Scientist: The target is a TF-B3 domain-containing protein from Corchorus.

Target sequence: MKLFEKVLTQTDIEKRLAVPTASLPQLGFGNGHANHYVDLVVKDSTERVWSFRCSTRLTGNHPKPYLSSGWLEFVQTKGLAINDVLHLYKEEDEASGAQFRIKVQRNISLFGQPIWADL

Starting nanobody, numbered sequentially: QVQLVESGGGLVQAGGSLRLSCAASGSISGIVVRGWYRQAPGKQRELVAAIFLGGKTYYADSVKGRFTISRDNAKNTVYLQMNSLKPGDTAVYYCNLLKIYYKKEDHYWGQGTQVTVSS

Colleague: All structures and outcomes here are predictions, drawn from assessing modelled interfaces rather than from measurement.

Scientist: What does L98E/Y101Q do in the nanobody's CDR3?

Colleague: It ranks worse than the start, which remains the incumbent. Leu98 only grazes target Ile108, and Tyr101 target Gly79 and Arg106. The mutant has no reliable pose, so contacts cannot explain the drop.

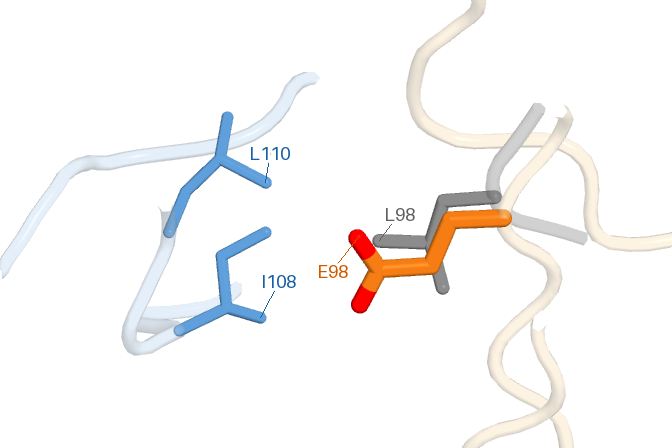
L98E near target Ile108 and Leu110, with the old side chain gray, the new one orange and target residues blue. The close-ups each come from a single predicted structure, whose polar contacts are dashed; the text counts only contacts that most of the models share.

Scientist: And F52N/L53G/Y58G/I100Y?

Colleague: Predicted affinity is lower, and the binding mode is uncertain. In the incumbent's CDR2, Phe52 rests on target Ile115 and Ala117, Leu53 on Thr46 and Leu119, and Tyr58 hydrogen-bonds to Gln113. Ile100 in CDR3 meets target Arg106 and Leu119. Stripping so much bulk from CDR2 may cost packing.

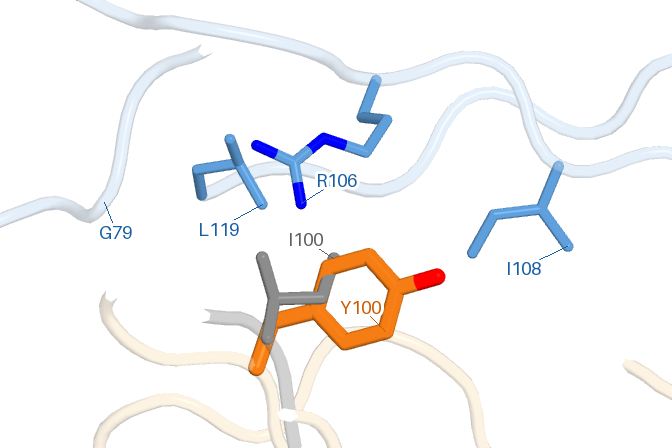
I100Y beside target Gly79, Arg106, Ile108 and Leu119.

Scientist: How does Y101W fare?

Colleague: It ranks better and becomes the incumbent. Where tyrosine made only glancing contact, the larger ring lies against target Thr77. Neighbouring binder Tyr102 also gains packing on target Gly79 and backbone hydrogen bonds to Gly79 and Arg106, suggesting that the loop settles more closely.

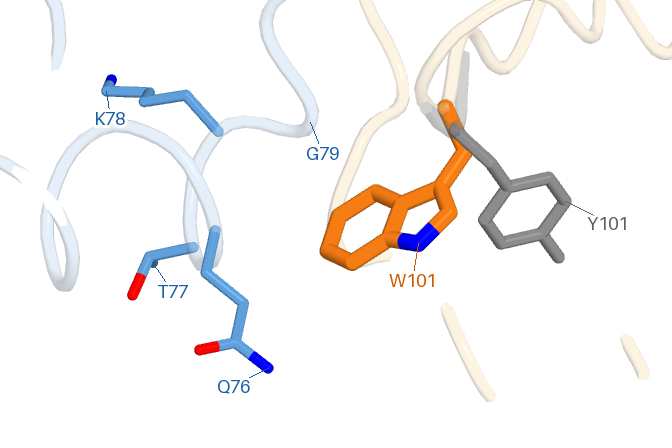
Y101W beside target Gln76, Thr77, Lys78 and Gly79.

Scientist: What about G54L/Y58M in CDR2?

Colleague: Predicted affinity rises, and both mutations carry forward. Gly54 hardly reached target Asp118, whereas leucine packs against it and Ser45. Tyr58, by now only brushing target Gln113, gives way to a flexible, nonpolar methionine on Ile115. Either new contact could account for the gain.

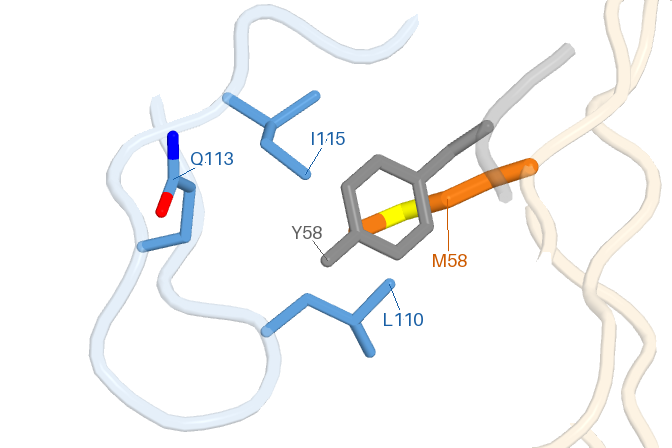
Y58M near target Leu110, Gln113 and Ile115.

Scientist: What happens with L53R/Y102G?

Colleague: It ranks about level, so the incumbent stays. Arg53 leans on target Leu119 as leucine did. Gly102 gives up packing on target Gly79 but keeps both backbone hydrogen bonds, which need no side chain. Binder Leu98 gains contact with target Ile108, and binder Glu105 a salt bridge to Arg106, with no net benefit.

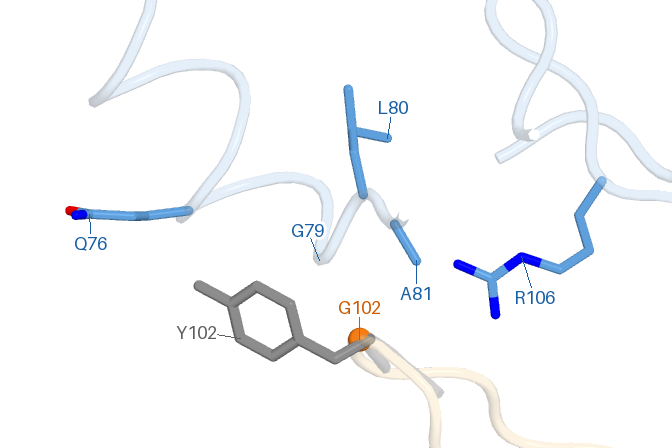
Y102G near target Gly79, Leu80, Ala81 and Arg106.

Scientist: And V32Y, in CDR1?

Colleague: Predicted affinity falls sharply. Val32 sits against the target's terminal Leu119, and with tyrosine no dependable pose emerges. The ring may be too large for that space.

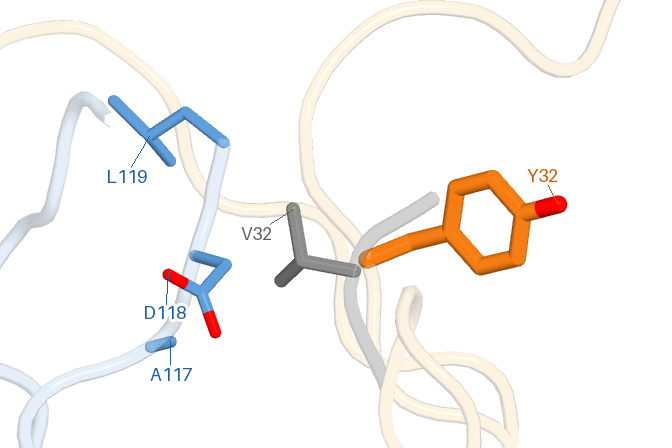
V32Y laid onto the earlier design's pose, near target Ala117, Asp118 and Leu119.

Scientist: How about V33L/F52N/L53Y/L54V?

Colleague: That ranks far worse. Leu33 reaches target Ile115, Asn52 trades packing on Leu110 and Ile115 for a hydrogen bond to Asp118, Tyr53 spreads over Thr46, Asp118 and Leu119, and Val54 keeps only Ser45. The pose shifts: binder Tyr102 loses its grip on target Gly79, and framework Leu47 leaves target Phe111. The new contacts, including some from the framework, apparently don't compensate.

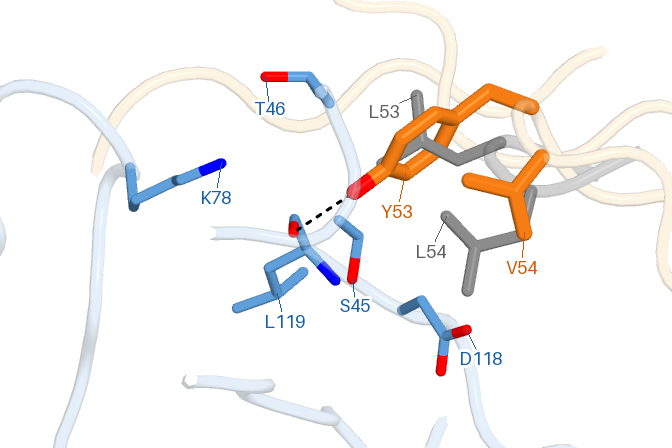
L53Y/L54V near target Ser45, Thr46, Asp118 and Leu119.

Scientist: What does W101Y/Y102G give?

Colleague: Higher predicted affinity, and a new incumbent. Trp101 was by now resting on target Gly79. Tyr101 keeps that contact, adds Gln76 and hydrogen-bonds to the Gln76 backbone, while Gly102 retains both backbone bonds. Tyrosine was the poorer choice at 101 earlier, so the smaller neighbour may help it find this position.

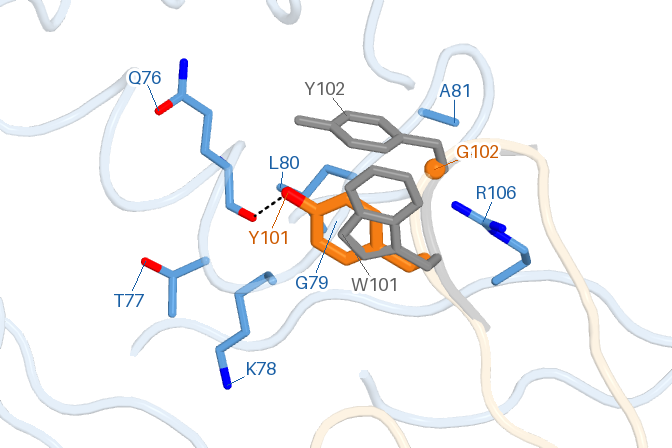
W101Y/Y102G beside target Gln76 to Ala81 and Arg106.

Scientist: And M58Q/I100N?

Colleague: Predicted affinity is much lower, with no trustworthy pose. In the incumbent, Met58 lies against target Phe111 and Ile100 against Arg106. Polar amides are plausibly poor substitutes for that nonpolar packing, though their separate effects are unknown.

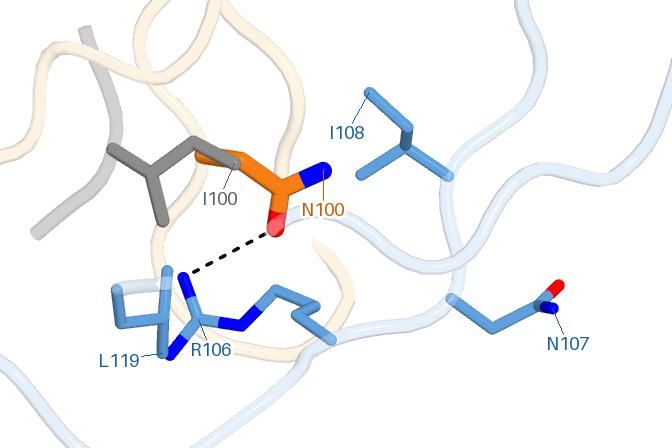
I100N near target Arg106, Asn107, Ile108 and Leu119.

Scientist: Where does M58F/L98Y/Y101T/G102S land?

Colleague: It ranks far worse. Phe58 meets target Ile115 instead of Phe111, and Tyr98 touches Ile108 as leucine did. Ser102 stays bonded to target Gly79, but the backbone bond to Arg106 passes to Thr101, which loses tyrosine's hold on Gln76 and Gly79. That loss is one likely contributor.

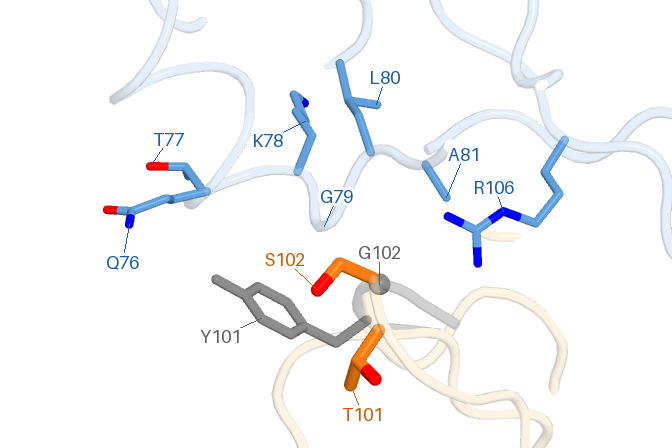
Y101T/G102S beside target Gln76 to Ala81 and Arg106.

Scientist: What about F52L?

Colleague: This mutant ranks better and takes over as incumbent. Phe52 covered target Leu110 and Ile115. Leucine keeps Ile115, while binder Val33 picks up Leu110. A smaller hydrophobic side chain seems to let the two residues share this nonpolar patch more comfortably.

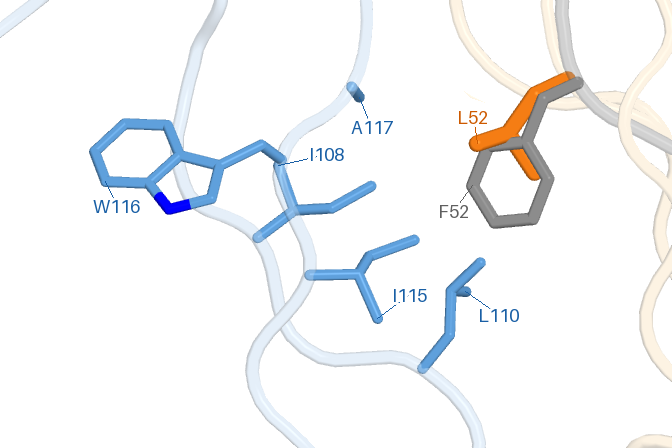
F52L near target Leu110, Ile115, Trp116 and Ala117.

Scientist: And L53Y/Y101Q?

Colleague: Predicted affinity falls. Tyr53 adds target Thr46 to the Leu119 contact, but Gln101 merely skims Gly79, where tyrosine lay along Gln76, Lys78 and Gly79 and bonded to the Gln76 backbone. Losing the ring probably outweighs the gains, which include binder Glu105 pairing with target Arg106.

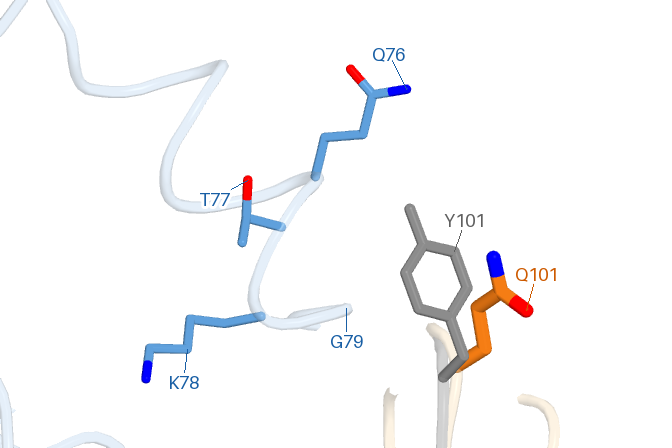
Y101Q beside target Gln76, Thr77, Lys78 and Gly79.

Scientist: What does L54D do?

Colleague: Predicted affinity is essentially unchanged, and the incumbent keeps leucine. Aspartate loses target Ser45 and still touches Asp118, bringing two negative charges together. Binder Met58 gains target Leu110, which may offset that, or position 54 may simply matter little.

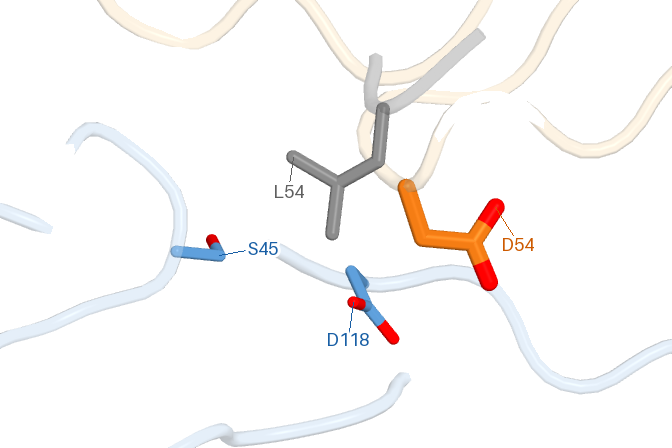
L54D near target Ser45 and Asp118.

Scientist: How does V32R/I100W compare?

Colleague: It ranks worse. Arg32 makes firmer contact with target Leu119 than valine and bonds to the Lys78 backbone, while Trp100 extends beyond Arg106 to Ile108 and Leu119. However, binder Tyr101 loses target Gln76, and binder Val33 loses Leu110. The added bulk seems to displace useful neighbours.

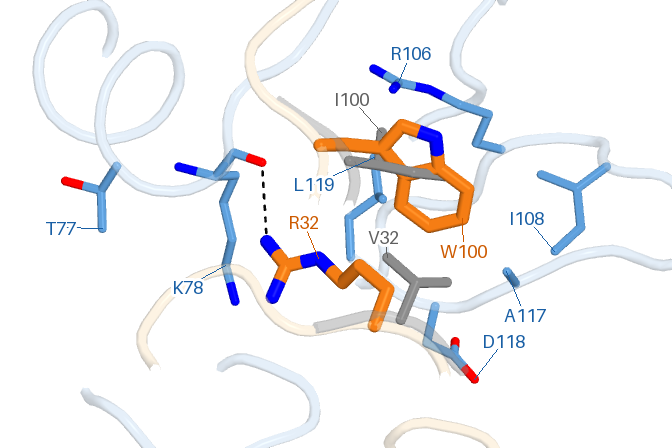
V32R/I100W near target Lys78, Arg106, Ile108 and Leu119.

Scientist: And L53I/L54Y/I100L/Y101G?

Colleague: Predicted affinity drops steeply. Tyr54 adds target Thr46 and a bond to the Leu119 backbone, and Leu100 touches Leu119 as well as Arg106. But Ile53 slips off target Leu119, and Gly101 has no side chain to hold Gln76 and Lys78. Those losses probably dominate.

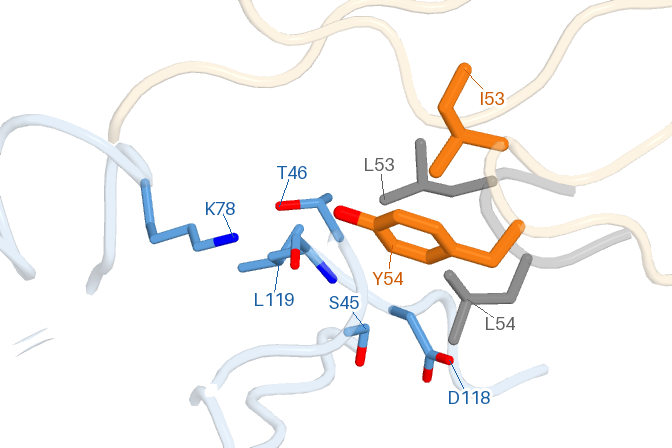
L53I/L54Y near target Ser45, Thr46, Asp118 and Leu119.

Scientist: What is the effect of G102P?

Colleague: Predicted affinity is lower. Proline touches target Gly79, but it has no backbone NH and restricts the loop's shape, and both of glycine's hydrogen bonds disappear. Binder Tyr101 picks up a backbone bond to target Arg106 yet leaves Gln76 and Gly79, so the disruption appears to spread.

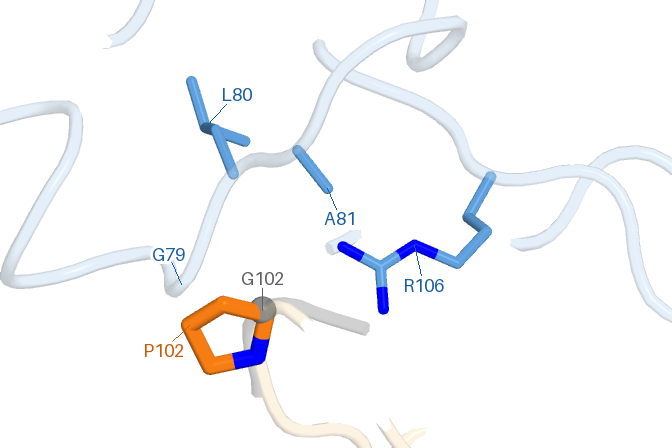
G102P near target Gly79, Leu80, Ala81 and Arg106.

Scientist: What about S29G/L53R/L54D/K99H?

Colleague: It ranks better, and all four mutations enter the incumbent. Arg53 keeps target Leu119 and adds Asp118, and binder Met58 gains Leu110. Asp54 gives up leucine's packing and sits near target Asp118, a repulsion that the arginine's positive charge might soften. Binder positions 29 and 99 make no lasting target contact before or after. L54D alone was neutral, and no single mutation can be credited.

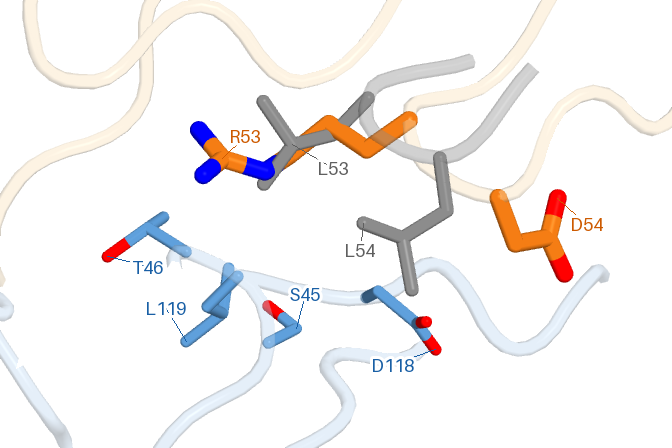
L53R/L54D near target Ser45, Thr46, Asp118 and Leu119.

Scientist: And L52P/Y101G?

Colleague: This one ranks worse. Leu52 sat on target Ile115 and Ala117, whereas proline only brushes Leu110 and Ile115. Gly101 loses the hydrogen bond and nearly all of tyrosine's packing. Binder Val32 and Ile100 gain target Leu119, apparently too little in return.

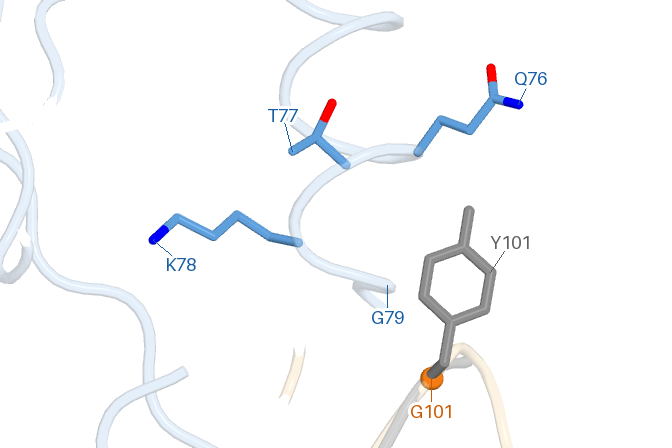
Y101G beside target Gln76, Thr77, Lys78 and Gly79.

Scientist: How does Y101L fare?

Colleague: Predicted affinity falls. Leucine keeps target Gly79 but loses Gln76, Lys78 and the hydrogen bond. As the only mutation, it suggests that hydrophobicity is not enough here, and that an aromatic ring's reach and polar group count.

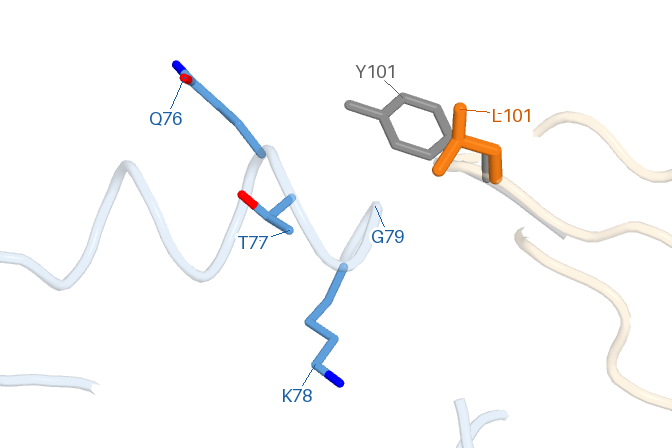
Y101L beside target Gln76, Thr77, Lys78 and Gly79.

Scientist: Which design is best overall?

Colleague: The incumbent, which differs from the start by S29G/F52L/L53R/G54D/Y58M/K99H/Y102G. Its predicted affinity is far higher, and its interface is modelled with confidence.

Final sequence: QVQLVESGGGLVQAGGSLRLSCAASGSIGGIVVRGWYRQAPGKQRELVAAILRDGKTMYADSVKGRFTISRDNAKNTVYLQMNSLKPGDTAVYYCNLLHIYGKKEDHYWGQGTQVTVSS

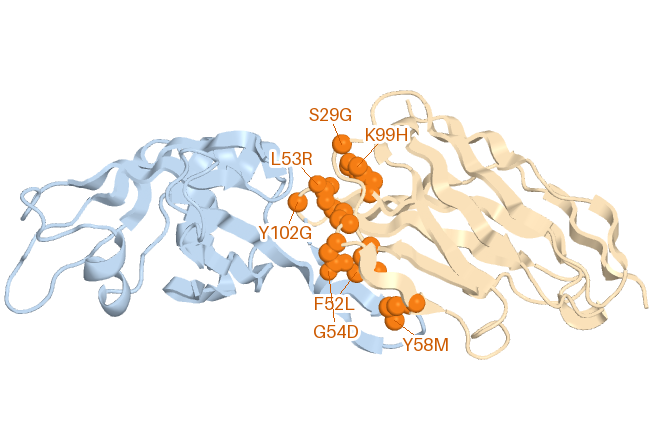
The final complex, with the target pale blue, the binder pale orange and side chains that differ from the start as orange spheres.

Scientist: So what does this target want from a binder?

Colleague: The predictions favor a hold on two regions. At the target's helix end and adjoining loop, they favor an aromatic residue at binder position 101, with tyrosine lying along Gln76, Lys78 and Gly79. Beside it, position 102 should be able to make backbone hydrogen bonds to target Gly79 and Arg106, as glycine does, while binder Ile100 rests on Arg106.

On the target's nonpolar patch of Leu110, Phe111, Ile115 and Ala117, they favor moderately sized hydrophobic side chains: binder Val33, Leu47, Leu52 and Met58. Binder Arg53 fits against target Asp118 and Leu119, and position 54 accepts leucine or aspartate.

They argue against tyrosine at binder position 32, proline at 102 and losing the ring at 101. Polar residues at 52, 58 or 100 also look unfavorable, though these appear only alongside other mutations. Extra contacts are best avoided when they come at the cost of the binder's hold around target Gln76 and Gly79.